Student: The target is a bacterial protein annotated as a putative addiction module antidote. Its sequence is: MIEEFLNNALEEGNTEDLIGVIGHIAKAKGMSKIANETGMSRPSLYKALSKGSKPQFETIRKVIKALGGNLTVNMRQ

The starting binder is a nanobody, numbered sequentially rather than by an antibody scheme: QVQLQESGGGLVQAGGSLTLSCAVSGLTSDDYLAGWFRQAPGKEREFVAAIFVPLGVTYYTDSVKGRFTISRDNAKNTVFLQMNSLKPEDTAVYYCAAVTLADFSLSFSPSAFDYWGQGTQVTVSS

Predicted complex (target, then binder):
């Protein structure tokens, strides 16, 4: 499977890098569009994706989904 | 016009090292993801490594972690893949690829990358 982008970031536990990367992608795609798709205000979205932010998991999940990504859990066997 | 040009491929003995270069032109902003894919005979093109250019964050497929390092020279818009401890299984045509952040689909699938180089052959002999 080739969906390693999000899995790589999550496996290494570097949440600050993930937030920064998601923030850059969201800005490049258009913050108004992402705000509409997540149901967040633009100010809340900018604050949640700012450097050093610690947004709630629900916020990150919504933003990743709006960017076209998906979060899944793979159970280790 | 975006163009990617690889260089540095060749023949190397197992355990050896090789550095691939990718000259990136036509992308004047750092708002892109660049990476390396490889394709061995009879196999599909597979992800090797990527660098998130604005932040320098790197990603690797499991089989190359600890052996390969992706980096970028900001001054020359050149992306590198340092390959150490090479194995015969690393034999493939290596492709440089890129995609702007606006168009990125959060996937390391080949279909997620819009720009491709011509490929450079890496052959690792036993």
């Amino acid at each position: 499977m080739i969906e390693e982008f999000l899995n790589n970031a999550l496996e290494e536990g570097n949440t600050e890098d993930l937030i920064g990367v998601i923030g850059h992608i969201a800005k490049a795609k258009g913050m108004s569009k992402i705000a509409n798709e997540t149901g967040m205000s633009r100010p809340s979205l900018y604050k949640a994706l700012s450097k050093g932010s610690k947004p709630q998991f629900e916020t990150i999940r919504k933003v990743i989904k709006a960017l076209g990504g998906n979060l899944t859990v793979n159970m280790r066997q | 016009q975006v163009q990617l040009q690889e260089s540095g491929g060749g023949l190397v003995q197992a355990g050896g090292s090789l550095t691939l270069s990718c000259a990136v032109s036509g992308l004047t902003s750092d708002d892109y993801l660049a990476g390396w894919f490889r394709q061995a005979p009879g196999k599909e093109r597979e992800f090797v490594a990527a660098i998130f250019v604005p932040l320098g964050v790197t990603y690797y497929t499991d089989s190359v972690k600890g052996r390969f390092t992706i980096s970028r020279d900001n001054a020359k818009n050149t992306v590198f893949l340092q390959m150490n401890s090479l194995k015969p299984e690393d034999t493939a045509v290596y492709y440089c690829a890129a995609v702007t952040l606006a168009d990125f689909s959060l996937s390391f699938s080949p279909s997620a990358f819009d720009y491709w180089g011509q490929g450079t052959q890496v052959t690792v002999s036993s």

Where does it sit?

Tutor: On a mostly helical site, with hydrophobic F5, V21 and I25 near polar N8, D17, H24 and K29. Binder F52 in CDR2, and F104 and L106 in CDR3, cover much of the hydrophobic part. All structures and effects here are computed predictions about the interface, not measurements.

Student: Each step edits the parent, the best design so far. What about D to R at position 31 in CDR1, with D to V at 103 and F to V at 108 in CDR3?

Tutor: The modelled interaction gets weaker. Binder F108 rests against target E4 and F5, which valine hardly reaches, while R31 and V103 only graze the target. Lost ring contact is a plausible cause.

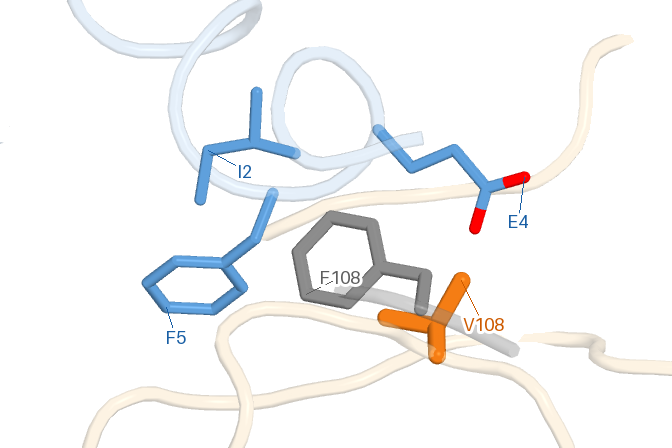
F to V at binder position 108 beside target I2, E4 and F5, with the old side chain gray, the new one orange and target residues blue. In every panel, a dashed line is a polar contact in that particular model; the text goes by what most predictions agree on, which may be fewer bonds.

Student: And P to S at 54 in CDR2, D to G at 103 and F to I at 108?

Tutor: That is predicted to weaken binding greatly. Serine hydrogen-bonds to target H24, where proline packed, but G103 makes no lasting contact and I108 only brushes target E4. The pose shifts, and backbone hydrogen bonds from binder Y60 to target N8 and binder A102 to target K29 disappear.

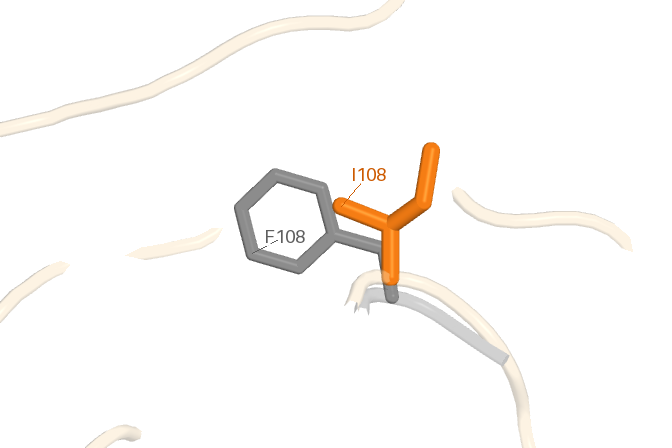
F to I at 108, with the old binder overlaid on the new pose and no target residue near enough to draw.

Student: F to A at 104 and F to L at 108?

Tutor: Predicted binding weakens. Alanine keeps the backbone bond to target K29 but trades target F5 and I25 for I2, and L108 loses touch. The binder shifts, bringing its L33, A50 and F52 onto target F5, apparently without making up for the missing rings.

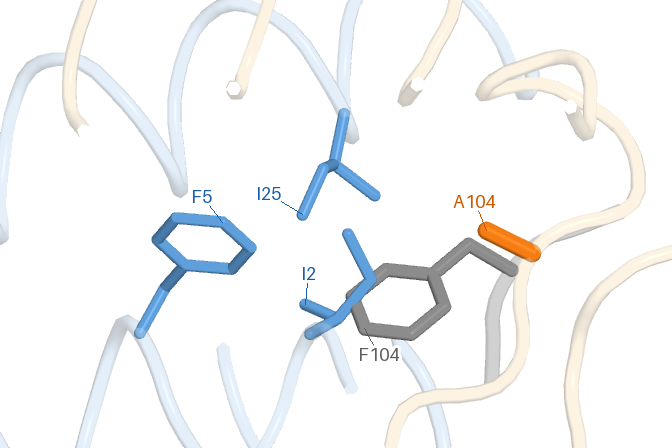
F to A at 104, with target I2, F5 and I25.

Student: F to V at 52, S to G at 105 and F to L at 108?

Tutor: The modelled interaction gets much weaker. Binder F52 spans target V21, H24 and I25, whereas valine reaches only V21. L108 retains target F5 but not E4, and G105 loses a faint touch on target G68. Shrinking the central ring probably matters, though it isn't isolated.

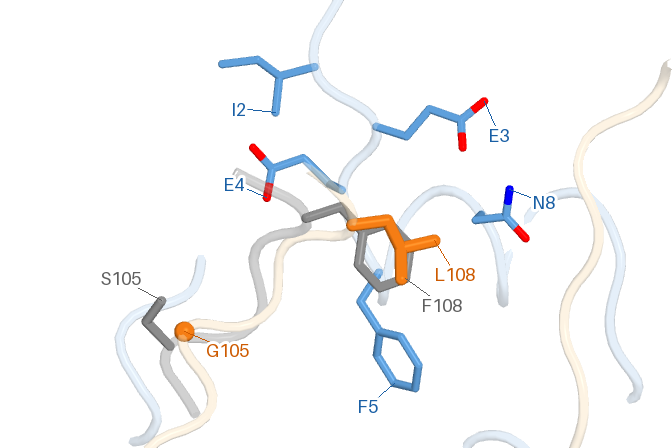
F to L at 108 and S to G at 105, with target I2, E3, E4, F5 and N8.

Student: D to L at 31 and S to R at 107?

Tutor: Predicted binding is far weaker, with no reliable placement of the binder. In the parent, D31 has no lasting contact and S107 merely skims target I2, so the contacts don't explain it.

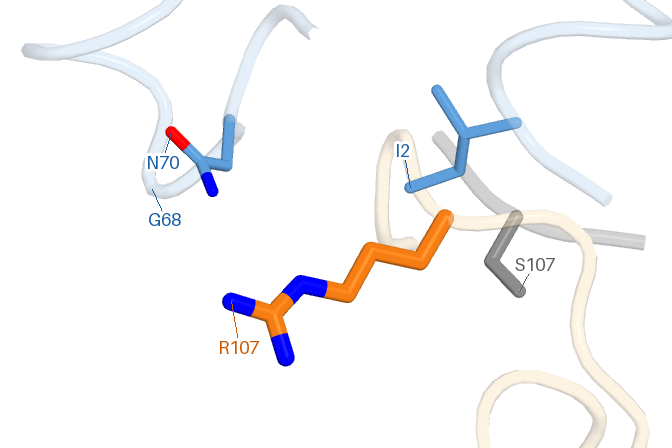
S to R at 107, with target I2, G68 and N70.

Student: Y to W at 59 in CDR2 and F to E at 104?

Tutor: This pair is predicted to weaken binding sharply, and the pose is uncertain. Binder Y59 lay against target F5 and N8, and F104 against target F5 and I25. A charge on that hydrophobic surface could be costly, as could the bulkier tryptophan.

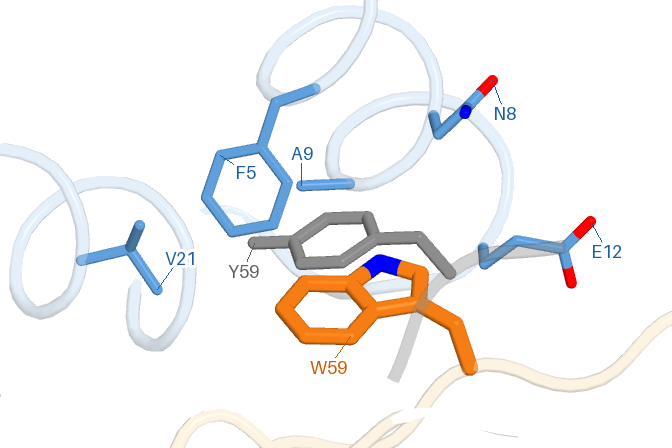
Y to W at 59, with target F5, N8, A9, E12 and V21.

Student: F to W at 52 and L to M at 106?

Tutor: The modelled interaction weakens greatly. Tryptophan keeps target V21 and finds I2, but loses H24 and I25. Methionine keeps target I25 and gains packing and a backbone bond with I2, while leaving F5, L67 and G69. Both remain hydrophobic, so shape seems to matter too.

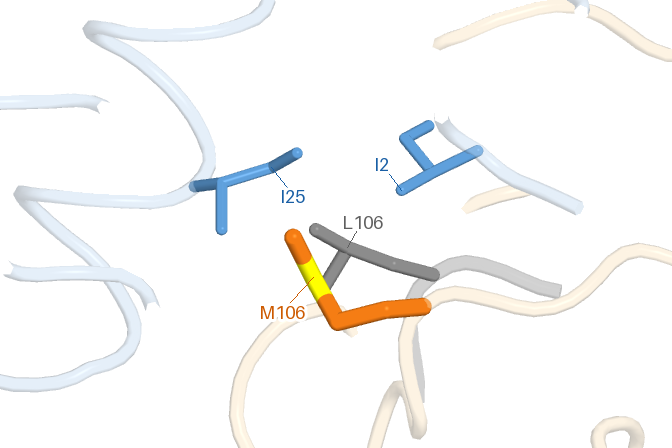
L to M at 106, with target I2 and I25 and the old binder overlaid on the new pose.

Student: Y to D at 59 and A to V at 102?

Tutor: They are predicted to weaken binding. V102 meets target A28 and K29 just as alanine did. D59 hydrogen-bonds to target N8 but leaves F5, as do binder F104 and L106. The new bond may be poor compensation, even with binder F52 now reaching that ring.

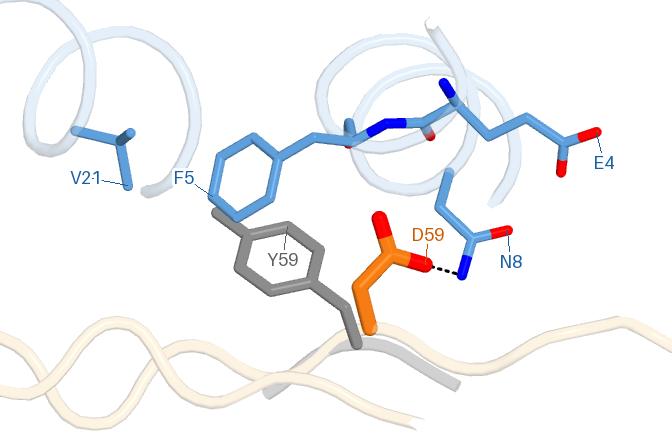
Y to D at 59, with target E4, F5, N8 and V21.

Student: L to D at 106 and F to H at 108?

Tutor: The modelled interaction gets weaker. Leucine sat among target F5, I25, L67 and G69; aspartate, which is costly to bury, holds none of them. H108 hydrogen-bonds to target E4 but loses F5, and the pose moves.

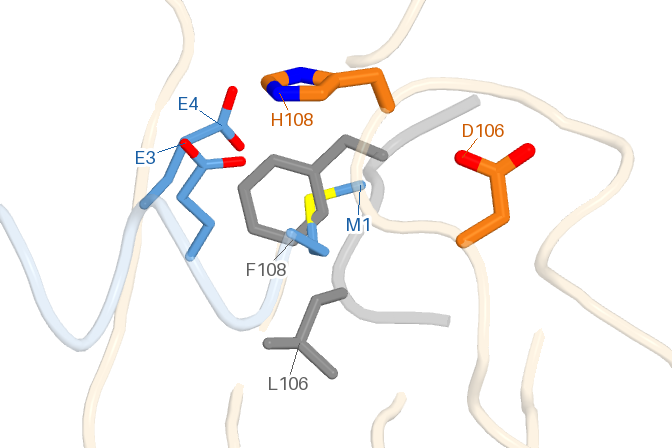
L to D at 106 and F to H at 108, with target M1, E3 and E4 and the old binder overlaid on the new pose.

Student: L to H at 55 in CDR2 and S to N at 107?

Tutor: Predicted binding falls a long way. Leucine covered target G20, V21 and H24; histidine keeps only H24, adding a hydrogen bond there. N107 touches target M1, and binder Y60 loses its bond to target N8. Lost hydrophobic cover may again outweigh a polar gain.

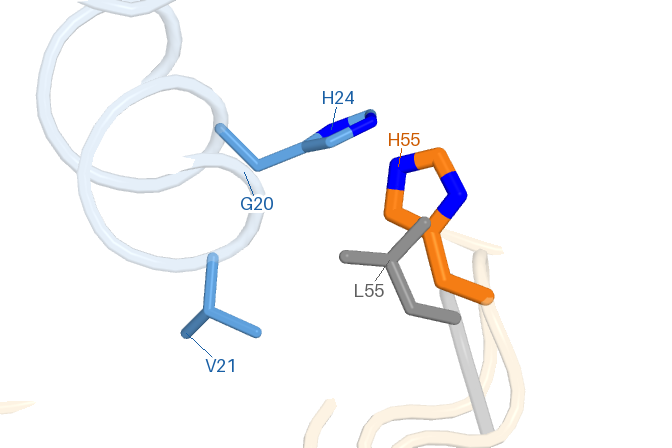
L to H at 55, with target G20, V21 and H24.

Student: V to R at 57 in CDR2, with F to W at 108 and S to F at 109 in CDR3?

Tutor: The modelled interaction gets stronger, making this the parent. Arginine gives up target V21 but forms a salt bridge with acidic D17. Tryptophan keeps target E4 and F5 and hydrogen-bonds to N8, while F109 reaches target M1, where serine had no stable contact. Any of these could contribute.

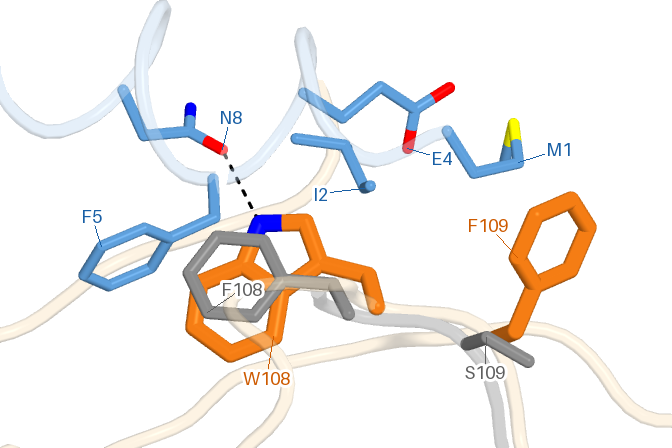
F to W at 108 and S to F at 109, with target M1, I2, E4, F5 and N8.

Student: W to S at 108 and F back to S at 109?

Tutor: That is predicted to weaken binding greatly. S108 only grazes target M1, S109 loses contact, and binder F104 and L106 leave target F5. R57 is still present, which suggests that at least one of the rings matters in this parent.

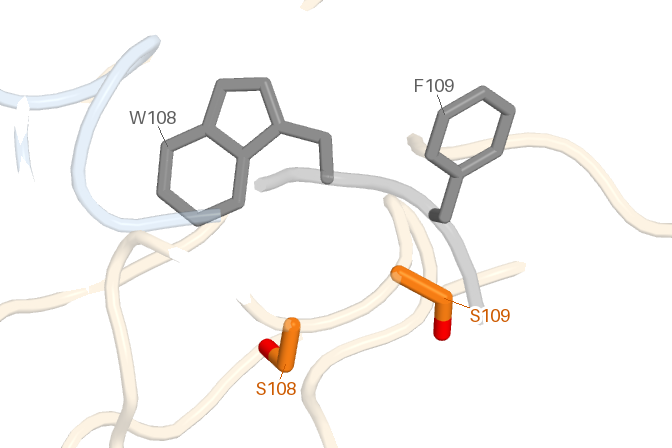
W to S at 108 and F to S at 109, with the old binder overlaid on the new pose and no target residue near enough to draw.

Student: In CDR3, L to I at 101, S to R at 105 and L to F at 106?

Tutor: The modelled interaction gets much weaker. I101 keeps target I25 but swaps H24 for A28, and R105 finds no partner. F106 keeps target F5, adding a backbone bond there, but exchanges L6 and L67 for I25 and K29. Perhaps the ring fits leucine's niche poorly.

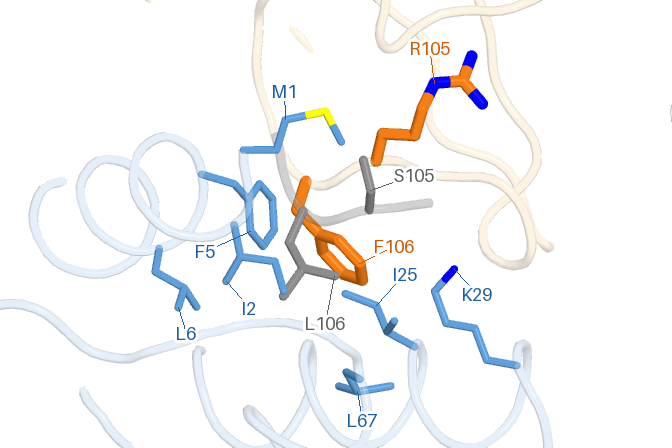
L to F at 106 and S to R at 105, with target M1, I2, F5, L6, I25, K29 and L67.

Student: R back to V at 57 and F to Y at 104?

Tutor: Predicted binding weakens. Valine regains target V21 but cannot form the salt bridge with D17. Tyrosine keeps phenylalanine's contacts with target F5 and K29. The lost bridge is the more visible change, though the added hydroxyl could also cost something.

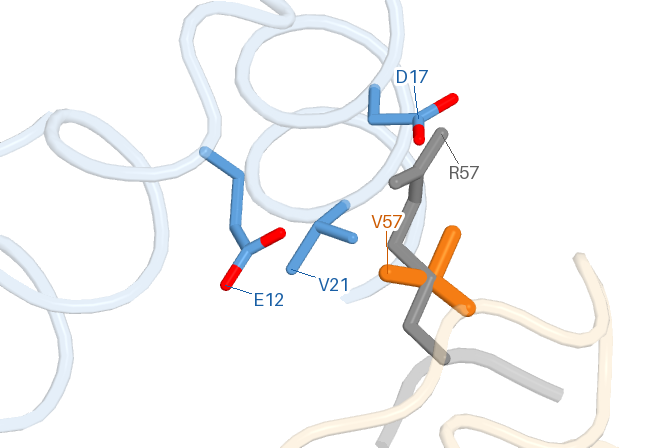
R to V at 57, with target E12, D17 and V21.

Student: F to V at 52, P to S at 54 and W to N at 108?

Tutor: The modelled interaction is far weaker, and no trustworthy pose emerges. The old side chains covered target V21, H24 and I25 on one side and E4 and F5 on the other. Smaller or polar replacements may loosen both at once.

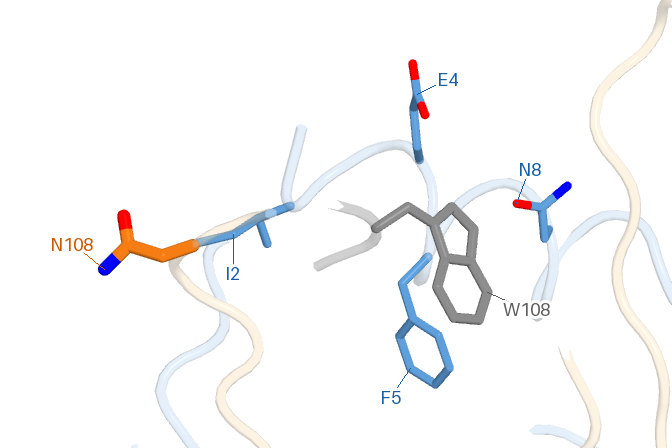
W to N at 108, with target I2, E4, F5 and N8 and the variant overlaid on the parent's pose.

Student: R to L at 57 and F to V at 104?

Tutor: These are predicted to strengthen binding and become part of the parent. Leucine touches target D17 and F5, so the salt bridge is dispensable here. Valine trades target F5 for I2 and I25, keeping the backbone bond to K29. The pose shifts: binder L33 and framework F47 meet target M1, while binder W108 leaves target E4. The gain may come from this overall repacking.

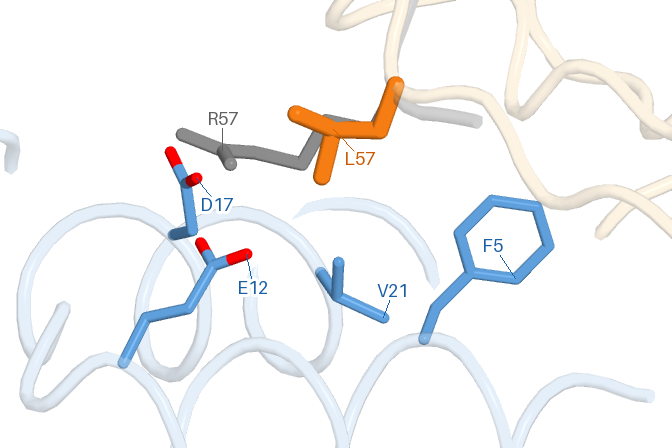
R to L at 57, with target F5, E12, D17 and V21.

Student: I to L at 51 and F to L at 52, both in CDR2?

Tutor: The modelled interaction gets weaker. Position 51 loses only a faint touch on target F5. But binder F52 now spans target I2, F5, V21, H24 and I25, and leucine retains just F5 and V21, making the lost ring the likelier cause.

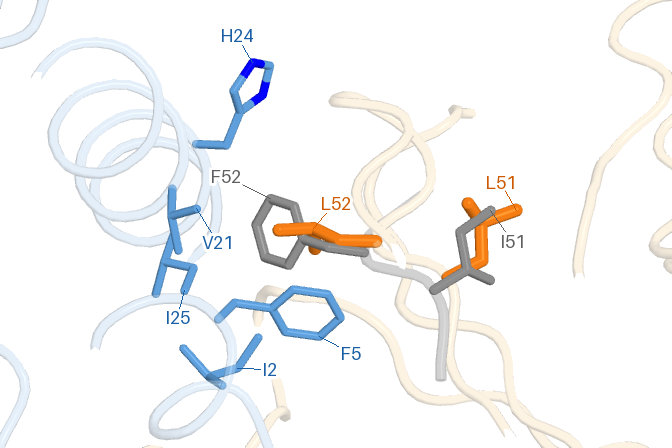
F to L at 52 and I to L at 51, with target I2, F5, V21, H24 and I25.

Student: Which design comes out best?

Tutor: The one carrying L57, V104, W108 and F109. Its predicted binding is far stronger than the start's, with a confidently modelled interface: QVQLQESGGGLVQAGGSLTLSCAVSGLTSDDYLAGWFRQAPGKEREFVAAIFVPLGLTYYTDSVKGRFTISRDNAKNTVFLQMNSLKPEDTAVYYCAAVTLADVSLSWFPSAFDYWGQGTQVTVSS

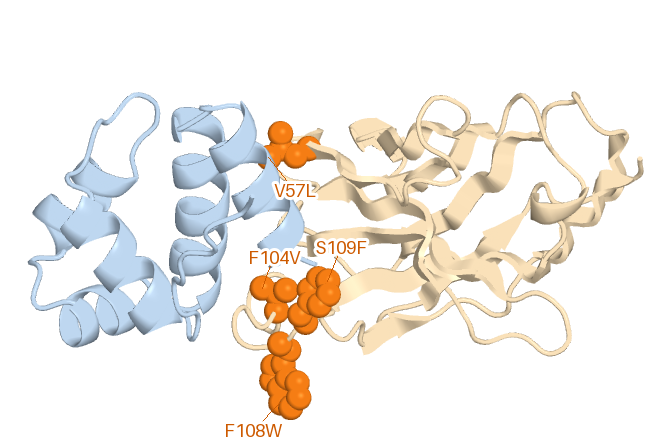
The final complex, with the target pale blue, the binder pale orange and side chains that differ from the start as orange spheres.

Student: So what does this target want?

Tutor: The predictions favor broad, well-fitted hydrophobic cover of target M1, I2, F5, V21 and I25. On the binder, that means phenylalanine at 52 in the centre, P54, L55 and L101 around target H24, and Y59 against target E4, F5 and N8. Leucine at 57 and valine at 104 work as a pair, and L106 sits against target I2, I25 and L67. Binder backbone at 102 and 104 bonds to target K29, while L33, F47, A50, S111 and F113 surround target M1.

Large aromatics at 108 and 109 are favored before the last shift in pose, though neither is among the final design's main contacts. The predictions disfavor designs that resize F52, put acids at 59, 104 or 106, or trade hydrophobic cover for an isolated hydrogen bond. Since the edits come in groups, each single-position preference remains an inference.